# A minibinder against Rubrobacter marinus sortase

The starting design is a helical minibinder of 93 residues, and the calculation finds no reliable placement for it on its target, a sortase from Rubrobacter marinus (possibly one domain of the protein). All structures and binding effects here are computed, not observed.

Target sequence: MAEPKPGEIEEERRFTPEPGAAMTLTLPSLGVYDAPVFDSDSPAALNAGIGHVPETKMPWDEGTQKNVYLAAHRLGYPGTGSRLLFYNLGRLERGDEVIVEGRGETYRYRVAEKLIVDPDESWVMGEVRNRDMMSLQTCTPLTTFAKRLIVRADRI

Starting design: NDEEELLKLPGLKFILEYIKEMIDEGDEETPKDFDDFIKLIKEMTKEDEESAKEIKKYKKRLRKEYEKSGKNIKKFIKRVIAIIEKNGGDQPV

Predicted structure:
């Protein structure tokens, strides 16, 4: 049985409500519950939690073609909601559930694929025909942050 | 210059801060020398092949800092954290 090492996160992390959050994100397989998502990708929003890229749709927008795009720090900053928020994002596997709650509704997604791209490949924020999906982004690898890991999940 | 190379490893700062907390708390698994330090880092990054490659690539540079610290593991860790923090900057997403 492997024992946790410094830098690994095994315990459940449950967030309390944050004023100004547009929605919350839950990743059960990673033990992340109710993480705040702000409708902003500013440094302040990303230091407080997860940022929604404002140019992308929200789960509650009309239609069935979406790419709800969320980003968070891999490591984050101590003493903030950002600390280690997407540290284990790469451990998400196809079939894992991604749960979003906002405006009194619950939106459920299932992980479908993972991409590793260069930071300037903005096409990953684009919509895909006939897909109602969301994307979760963070930096990789751990030491350099030279690339971006994108986990895509389809609406259930 | 030597310090600029370490600025390419922003994630290393977090790893080093965690190890520093272990040392400060007297954790029995604290590294005692550079070889122990490298072993611990490799264990922490074992599931991230690219990070393992970067550690190997910069091992010689890190050993240089360890020697500059008088081969004192705690001083070495503090020094590398300080180097990475020197330019500040926001962590990317």
């Amino acid at each position: 049985m492997a024992e946790p090492k410094p830098g690994e996160i095994e315990e459940e992390r449950r967030f309390t409500p944050e004023p100004g959050a547009a929605m919350t994100l839950t990743l059960p397989s990673l033990g992340v519950y109710d993480a705040p998502v702000f409708d902003s990708d500013s440094p302040a929003a990303l230091n407080a939690g997860i940022g929604h890229v404002p140019e992308t749709k929200m789960p509650w927008d009309e239609g069935t073609q979406k790419n709800v795009y969320l980003a968070a720090h891999r490591l984050g900053y101590p003493g903030t909601g950002s600390r280690l928020l997407f540290y284990n994002l790469g451990r998400l596997e196809r079939g894992d559930e991604v749960i979003v709650e906002g405006r009194g509704e619950t939106y459920r997604y299932r992980v479908a694929e993972k991409l590793i791209v260069d930071p300037d490949e903005s096409w990953v924020m684009g919509e895909v025909r006939n897909r109602d999906m969301m994307s979760l982004q963070t930096c990789t690898p751990l030491t350099t942050f030279a690339k971006r890991l994108i986990v895509r999940a389809d609406r259930i | 210059n030597d310090e600029e190379e370490l600025l390419k490893l922003p994630g290393l700062k977090f790893i080093l801060e965690y190890i520093k907390e272990m040392i400060d708390e007297g954790d029995e698994e604290t590294p005692k020398d550079f070889d122990d330090f490298i072993k611990l880092i490799k264990e922490m990054t074992k599931e991230d092949e690219e990070s393992a490659k970067e550690i190997k690539k910069y091992k010689k540079r890190l050993r240089k800092e360890y020697e500059k610290s008088g081969k004192n593991i705690k001083k070495f860790i503090k020094r590398v954290i300080a180097i990475i923090e020197k330019n500040g900057g926001d962590q990317p997403v």

Each variant is made from the template, the best design so far, and compared with it. Residues belong to the binder unless marked as the target's.

## Helices 2 and 3

L9V/I15V shortens two hydrophobic side chains, one in a loop and one in helix 2, neither with contacts that can be assigned. Predicted binding is essentially unchanged, and the starting design stays as the template. V9 finds no lasting partner and V15 only grazes target L75, so the valines seem to offer little grip.

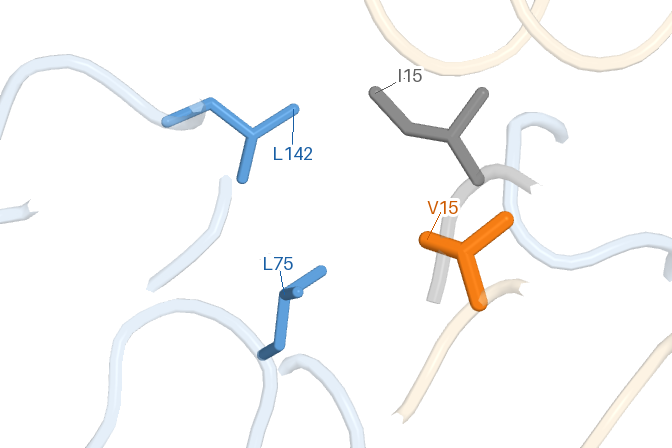
I15V near target L75 and L142, with the old side chain gray, the new one orange and target residues blue. Only one of the repeated predictions is pictured each time, with dashes for its possible hydrogen bonds; the text counts only contacts that most of the models share.

E21D/E43Y replaces a glutamate in each of helices 2 and 3, again with no known contacts to lose. This variant is a better predicted binder and becomes the template. D21 rests against target P78, while Y43 lies over target K5, P6 and E10 and hydrogen bonds to that glutamate. Tyrosine plausibly suits the patch by pairing a flat ring with a hydroxyl, and it removes a negative charge near target E10, though either change may contribute.

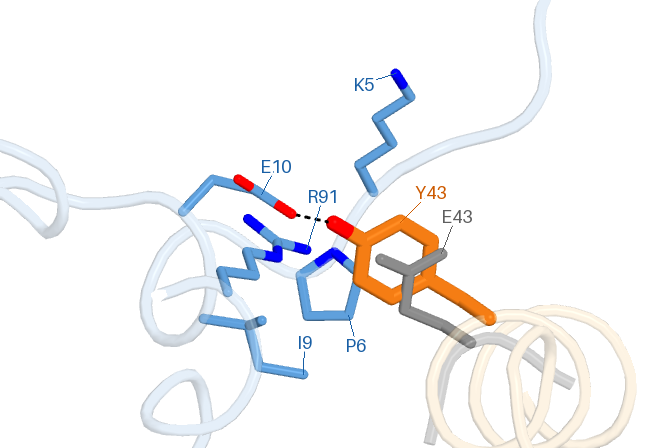
E43Y with target K5, P6, I9, E10 and R91, the old binder laid onto the new pose.

## The C-terminal tail and the flanking helices

K13N/P92L alters a helix 2 lysine with no regular partner and a tail proline that sits against target C139 and F145, its backbone hydrogen bonded to target H73. The calculation strongly disfavors the pair. The binder can no longer be placed reliably. A likely reason is that proline's compact ring both fits this spot and holds the tail in shape, although K13N is not tested alone.

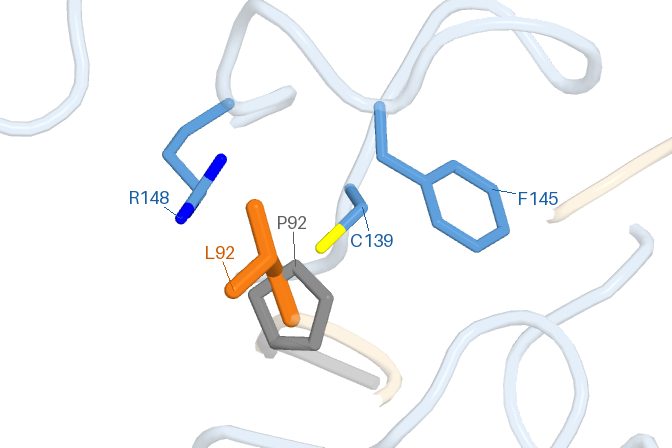
P92L beside target C139, F145 and R148.

In Y18Q/D48E, the outgoing helix 2 tyrosine hydrogen bonds to target E8 and leans on target L84. The loop aspartate touches target P141 and bonds to the backbone of target L142. Predicted affinity is about the same, so the template stands. Q18 instead bonds to target R83 and the backbone of target L75 and G76. E48 keeps the aspartate's contacts, adding a salt bridge to target R74 and a hydrogen bond to target T140. The new polar contacts may only offset the lost ring and the cost of ordering flexible side chains.

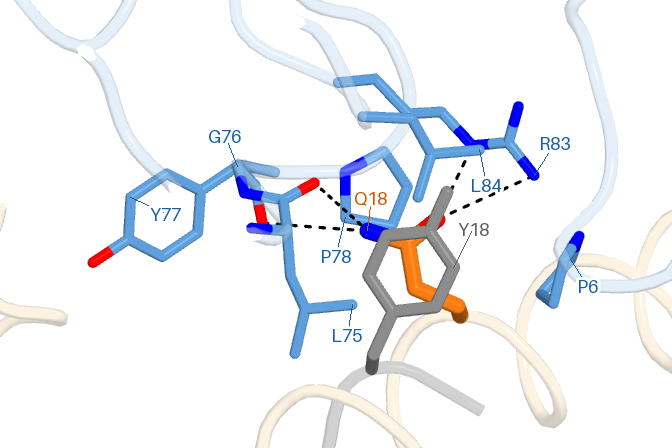
Y18Q among target P6, L75, G76, Y77, P78, R83 and L84.

E54D/Q91N removes a methylene from each of two side chains. E54, in helix 4, has no consistent contact, whereas Q91, in the tail, lies against target L75, G76, Y77 and F145 and hydrogen bonds to G76 and Y77 there. Predicted binding is greatly improved, and both changes are carried forward. D54 touches and hydrogen bonds to target T143. N91 nestles against target H73 and Y77, with a backbone hydrogen bond to the histidine. The shorter residues may seat helix 4 and the tail more precisely, but their shares cannot be separated.

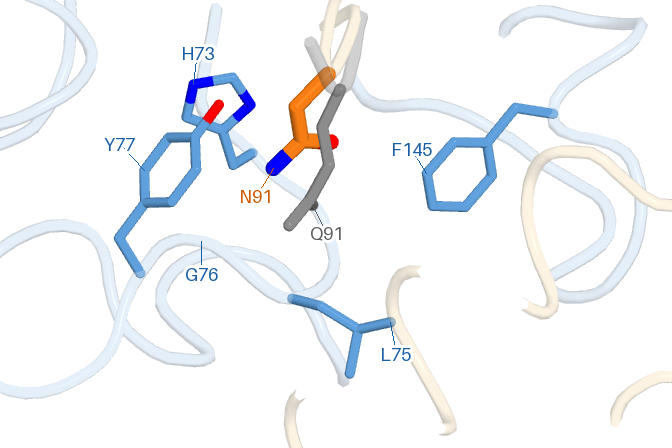
Q91N with target H73, L75, G76, Y77 and F145.

## Helices 2 and 3 and the adjoining loops

Y18E/D36E introduces two glutamates. In this template Y18 covers target P6, R83 and L84 and bonds to target E8, while D36 in helix 3 merely brushes target P4. The variant is far inferior by the score. E18 touches target P6 and forms a salt bridge with target R83, but D21 loses its own bridge to that arginine, and K39 and L40 lose contact with target P4 and P6. Since glutamine is tolerated at 18 in an earlier variant, the trouble may be added negative charge near D21 and target E8 more than the missing ring.

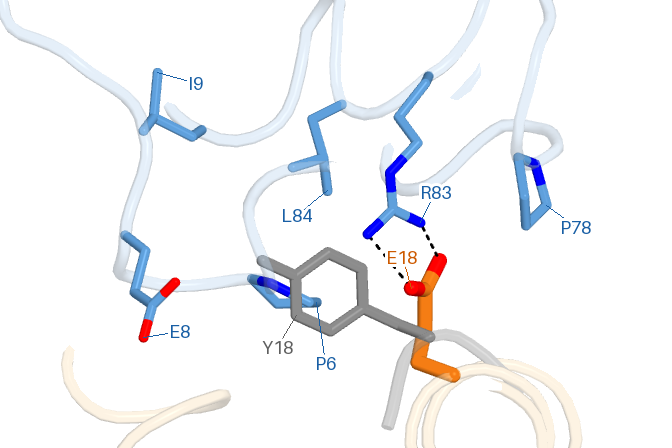
Y18E among target P6, E8, I9, P78, R83 and L84.

E17L/E29S replaces a helix 2 glutamate with no persistent contact and a loop glutamate that skims target residues 4 to 7. Predicted binding is effectively unchanged, and neither change is kept. L17 just reaches target P78, and S29 hydrogen bonds to the backbone of target K5. Both positions appear peripheral in this template.

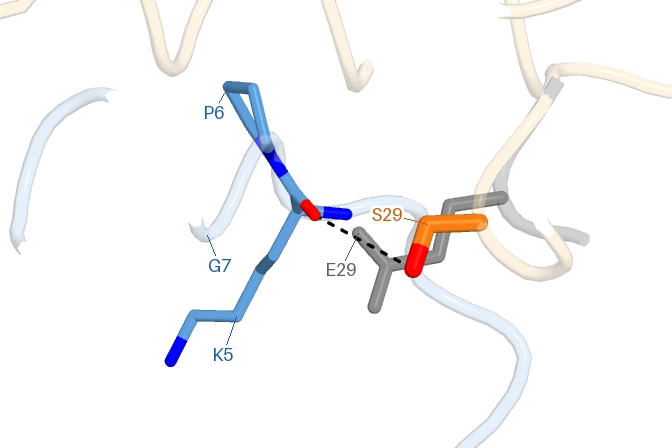
E29S next to target K5, P6 and G7.

L12F/K39H puts rings into helices 2 and 3. L12 shares a backbone-to-backbone hydrogen bond with target T143, and K39 lies along target P4. Predicted affinity is lower. F12 keeps the backbone bond and adds contact with the threonine, H39 moves to target E3, and D36 now meets target P4. The contacts do not clearly explain the loss.

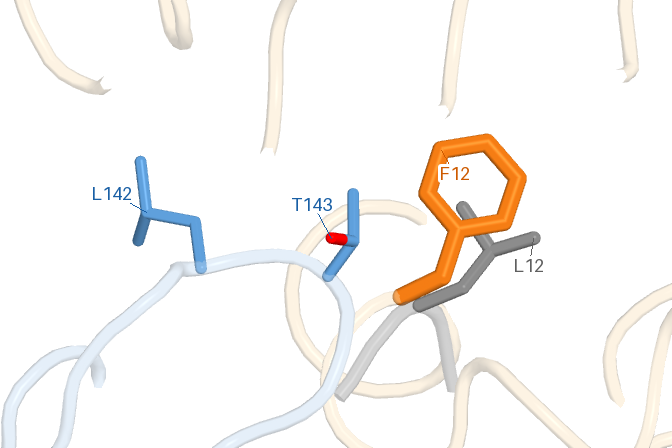
L12F near target L142 and T143.

## Around the target's 139–145 segment

L9V/P92M shortens a leucine that lightly touches target T143 and T144, and replaces the proline held by target H73, C139 and F145. The result is a much poorer predicted binder, with no dependable pose. L9V is part of an earlier neutral variant, though on a template that was itself unplaced. Suspicion falls mainly on methionine, which, like leucine, lacks proline's backbone constraint.

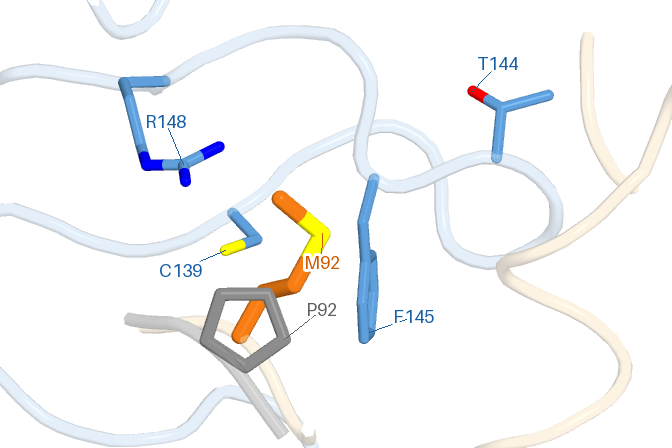
P92M with target C139, T144, F145 and R148.

L9S/D36R changes two residues at the rim, L9 just reaching target T143 and T144, and D36 just reaching target P4. The calculation disfavors it. Both replacements keep those faint contacts, while elsewhere P92 gains contact with target R148 and Y18 loses its bond to target E8. The effect may be indirect, through a small shift in pose or poorer support within the binder.

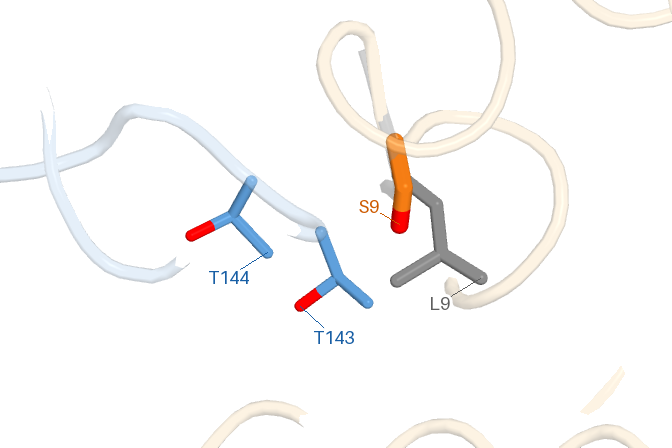
L9S near target T143 and T144.

D21V/M44L affects helices 2 and 3. D21 rests on target P78 and forms a salt bridge with target R83, while M44 contacts target I9 and bonds through its backbone to target Y87. Predicted binding is sharply reduced. V21 still meets the proline but cannot pair with the arginine, and L44 keeps the backbone bond but shifts from target I9 to P6. I15, Y18 and K39 also lose contacts. Both the lost charge pair and leucine's shorter, branched shape could be responsible.

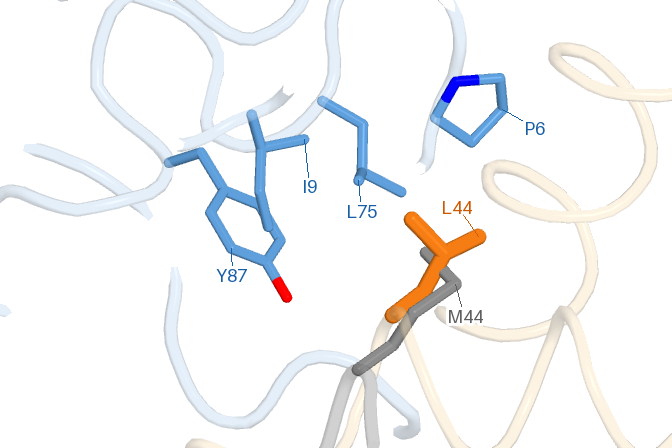
M44L among target P6, I9, L75 and Y87.

E50D/P92G trims a helix 4 glutamate that lies against target P141, and removes the proline ring from target C139 and F145. Predicted affinity is far lower, and the pose becomes uncertain. Glycine offers neither surface nor stiffness. Leucine, methionine and glycine at 92 all accompany the same collapse, which points to a need for proline itself, though each comes with a second change.

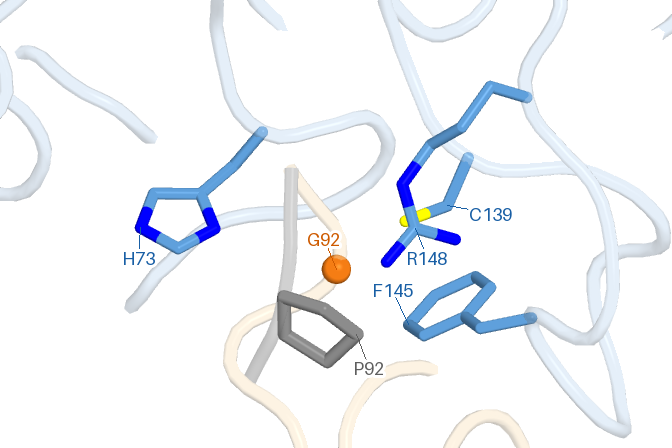
P92G with target H73, C139, F145 and R148.

L12I/D54N alters two residues hydrogen bonded to target T143, L12 through its backbone and D54 with side-chain contact as well. By the score, the variant is much inferior. Those contacts all survive, though Y43 slips off target K5 and V93 gains a backbone bond to target R148, so the cause is unclear. Neutral asparagine may bond more weakly than aspartate, or β-branched isoleucine may sit poorly near the start of helix 2.

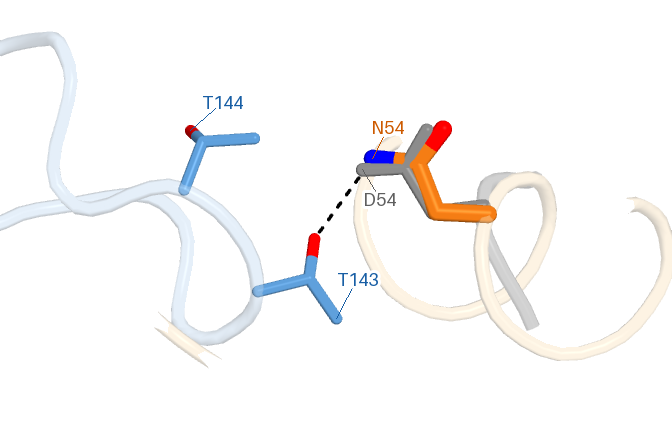
D54N beside target T143 and T144.

## The turn into helix 4, the loops and the C-terminus

T45V/E49P changes a helix 3 threonine that grazes target L142 and a glutamate at the start of helix 4 with no stable partner. The calculation favors this variant, which becomes the template. V45 still only grazes the leucine and P49 makes no lasting contact, so new contacts do not account for the gain. Proline often suits the first turn of a helix and may steady this region, while valine may fit better among hydrophobic neighbours.

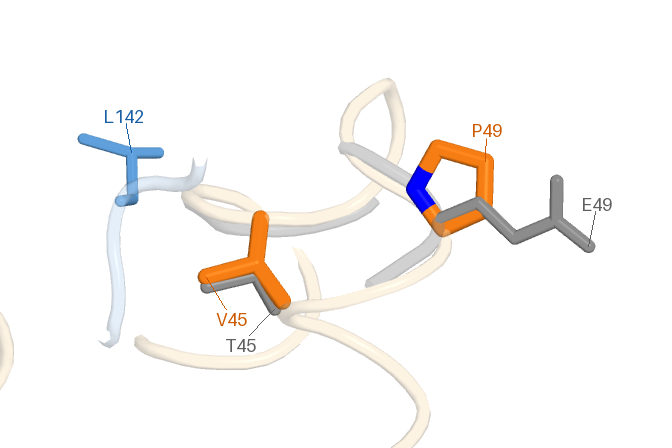
T45V and E49P near target L142.

I15A/S51T shrinks an isoleucine that presses against target L142 and enlarges a helix 4 serine. That serine hydrogen bonds to the backbone of target L142 and T143 and lies close against the threonine. Predicted binding is greatly reduced, and no reliable placement remains. Alanine probably leaves a gap beside the leucine, and the added methyl at 51 may crowd a tight set of hydrogen bonds. Either could be enough.

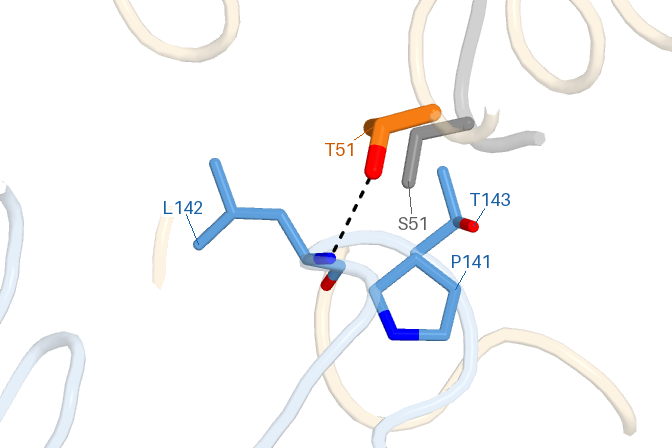
S51T with target P141, L142 and T143.

E29S/K46R changes two loop residues. In the present template E29 lies against target K5 and P6 and bonds to the backbone of target G7, while K46 has no regular partner. The variant is a far poorer predicted binder. S29 again bonds to the backbone of target K5. R46 forms a salt bridge with target E10 but comes close to the positive charge of target R91. The earlier tolerance of E29S suggests that this repulsion matters, although E29 now has more to lose.

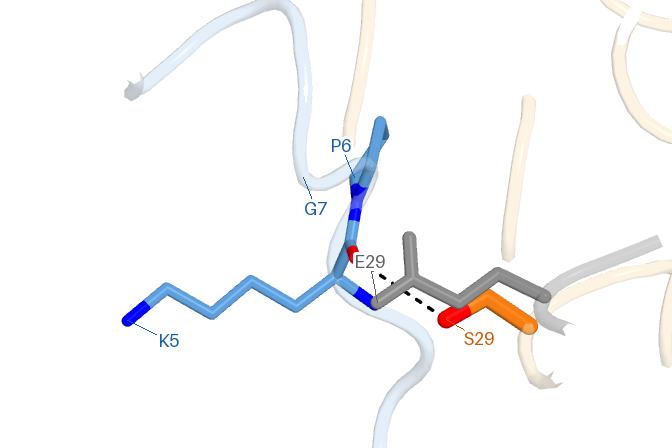
E29S beside target K5, P6 and G7.

E29I/V93Y replaces the same glutamate and the terminal valine, which tucks against target L46, A71, A72 and H73 and bonds through its backbone to target Q137. The pair is heavily disfavored by the calculation, and the binder has no settled position. Tyrosine is probably too large for the valine's pocket, and isoleucine cannot make a side-chain hydrogen bond at 29.

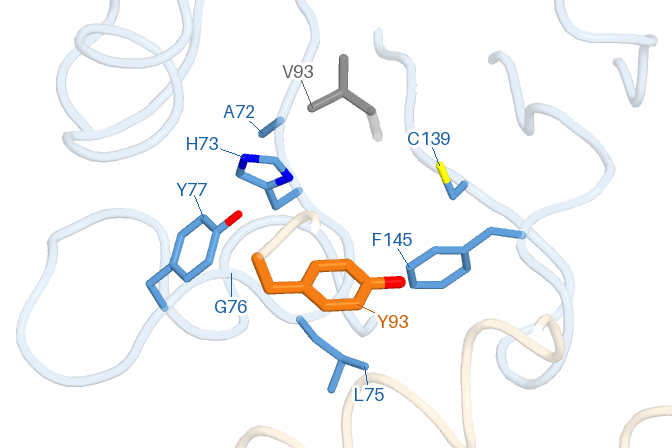
V93Y with target A72, H73, L75, G76, Y77, C139 and F145, the variant laid onto the earlier design's pose.

## The whole interface

The best design carries E21D/E43Y/T45V/E49P/E54D/Q91N. It is a far better predicted binder than the starting design, and its interface is modelled with confidence.

Final design: NDEEELLKLPGLKFILEYIKDMIDEGDEETPKDFDDFIKLIKYMVKEDPESAKDIKKYKKRLRKEYEKSGKNIKKFIKRVIAIIEKNGGDNPV

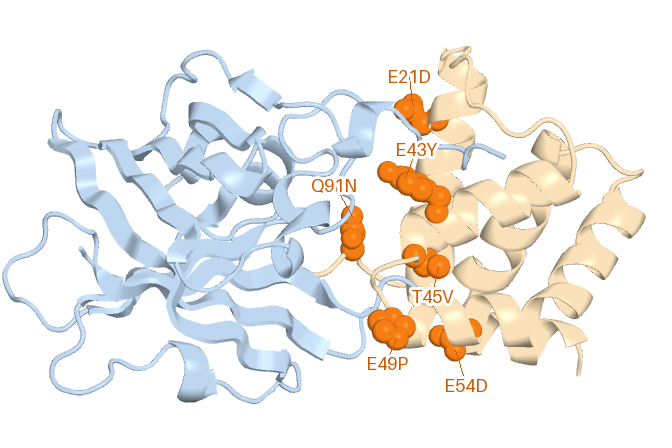
The final complex, with the target pale blue, the binder pale orange and side chains that differ from the start as orange spheres.

The predictions favor a compact tail, with N91 against target H73 and Y77, a rigid P92 against target C139 and F145, and a small hydrophobic V93 beside target A71 and A72. At target residues 141 to 143 they favor short polar side chains, S51 and D54, supported by hydrophobic I15 and backbone bonds from G11 and L12. Position 48 appears to accept either acidic residue, and V45 with P49 suits the nearby turn.

Along the target's N-terminal segment, the favored arrangement has aromatic Y43 over target P6, flexible M44 against target I9 and E29 bonded to the backbone. Y18 and an acidic D21 meet target R83.

Because every variant pairs two changes, single-residue preferences remain inferences. The predictions argue against replacing P92, adding bulk at 51 or 93, cutting I15 to alanine, removing the charge at 21 or 54, and placing an acid at 18 or an arginine near target R91. A new salt bridge or hydrogen bond does not by itself mean higher predicted affinity.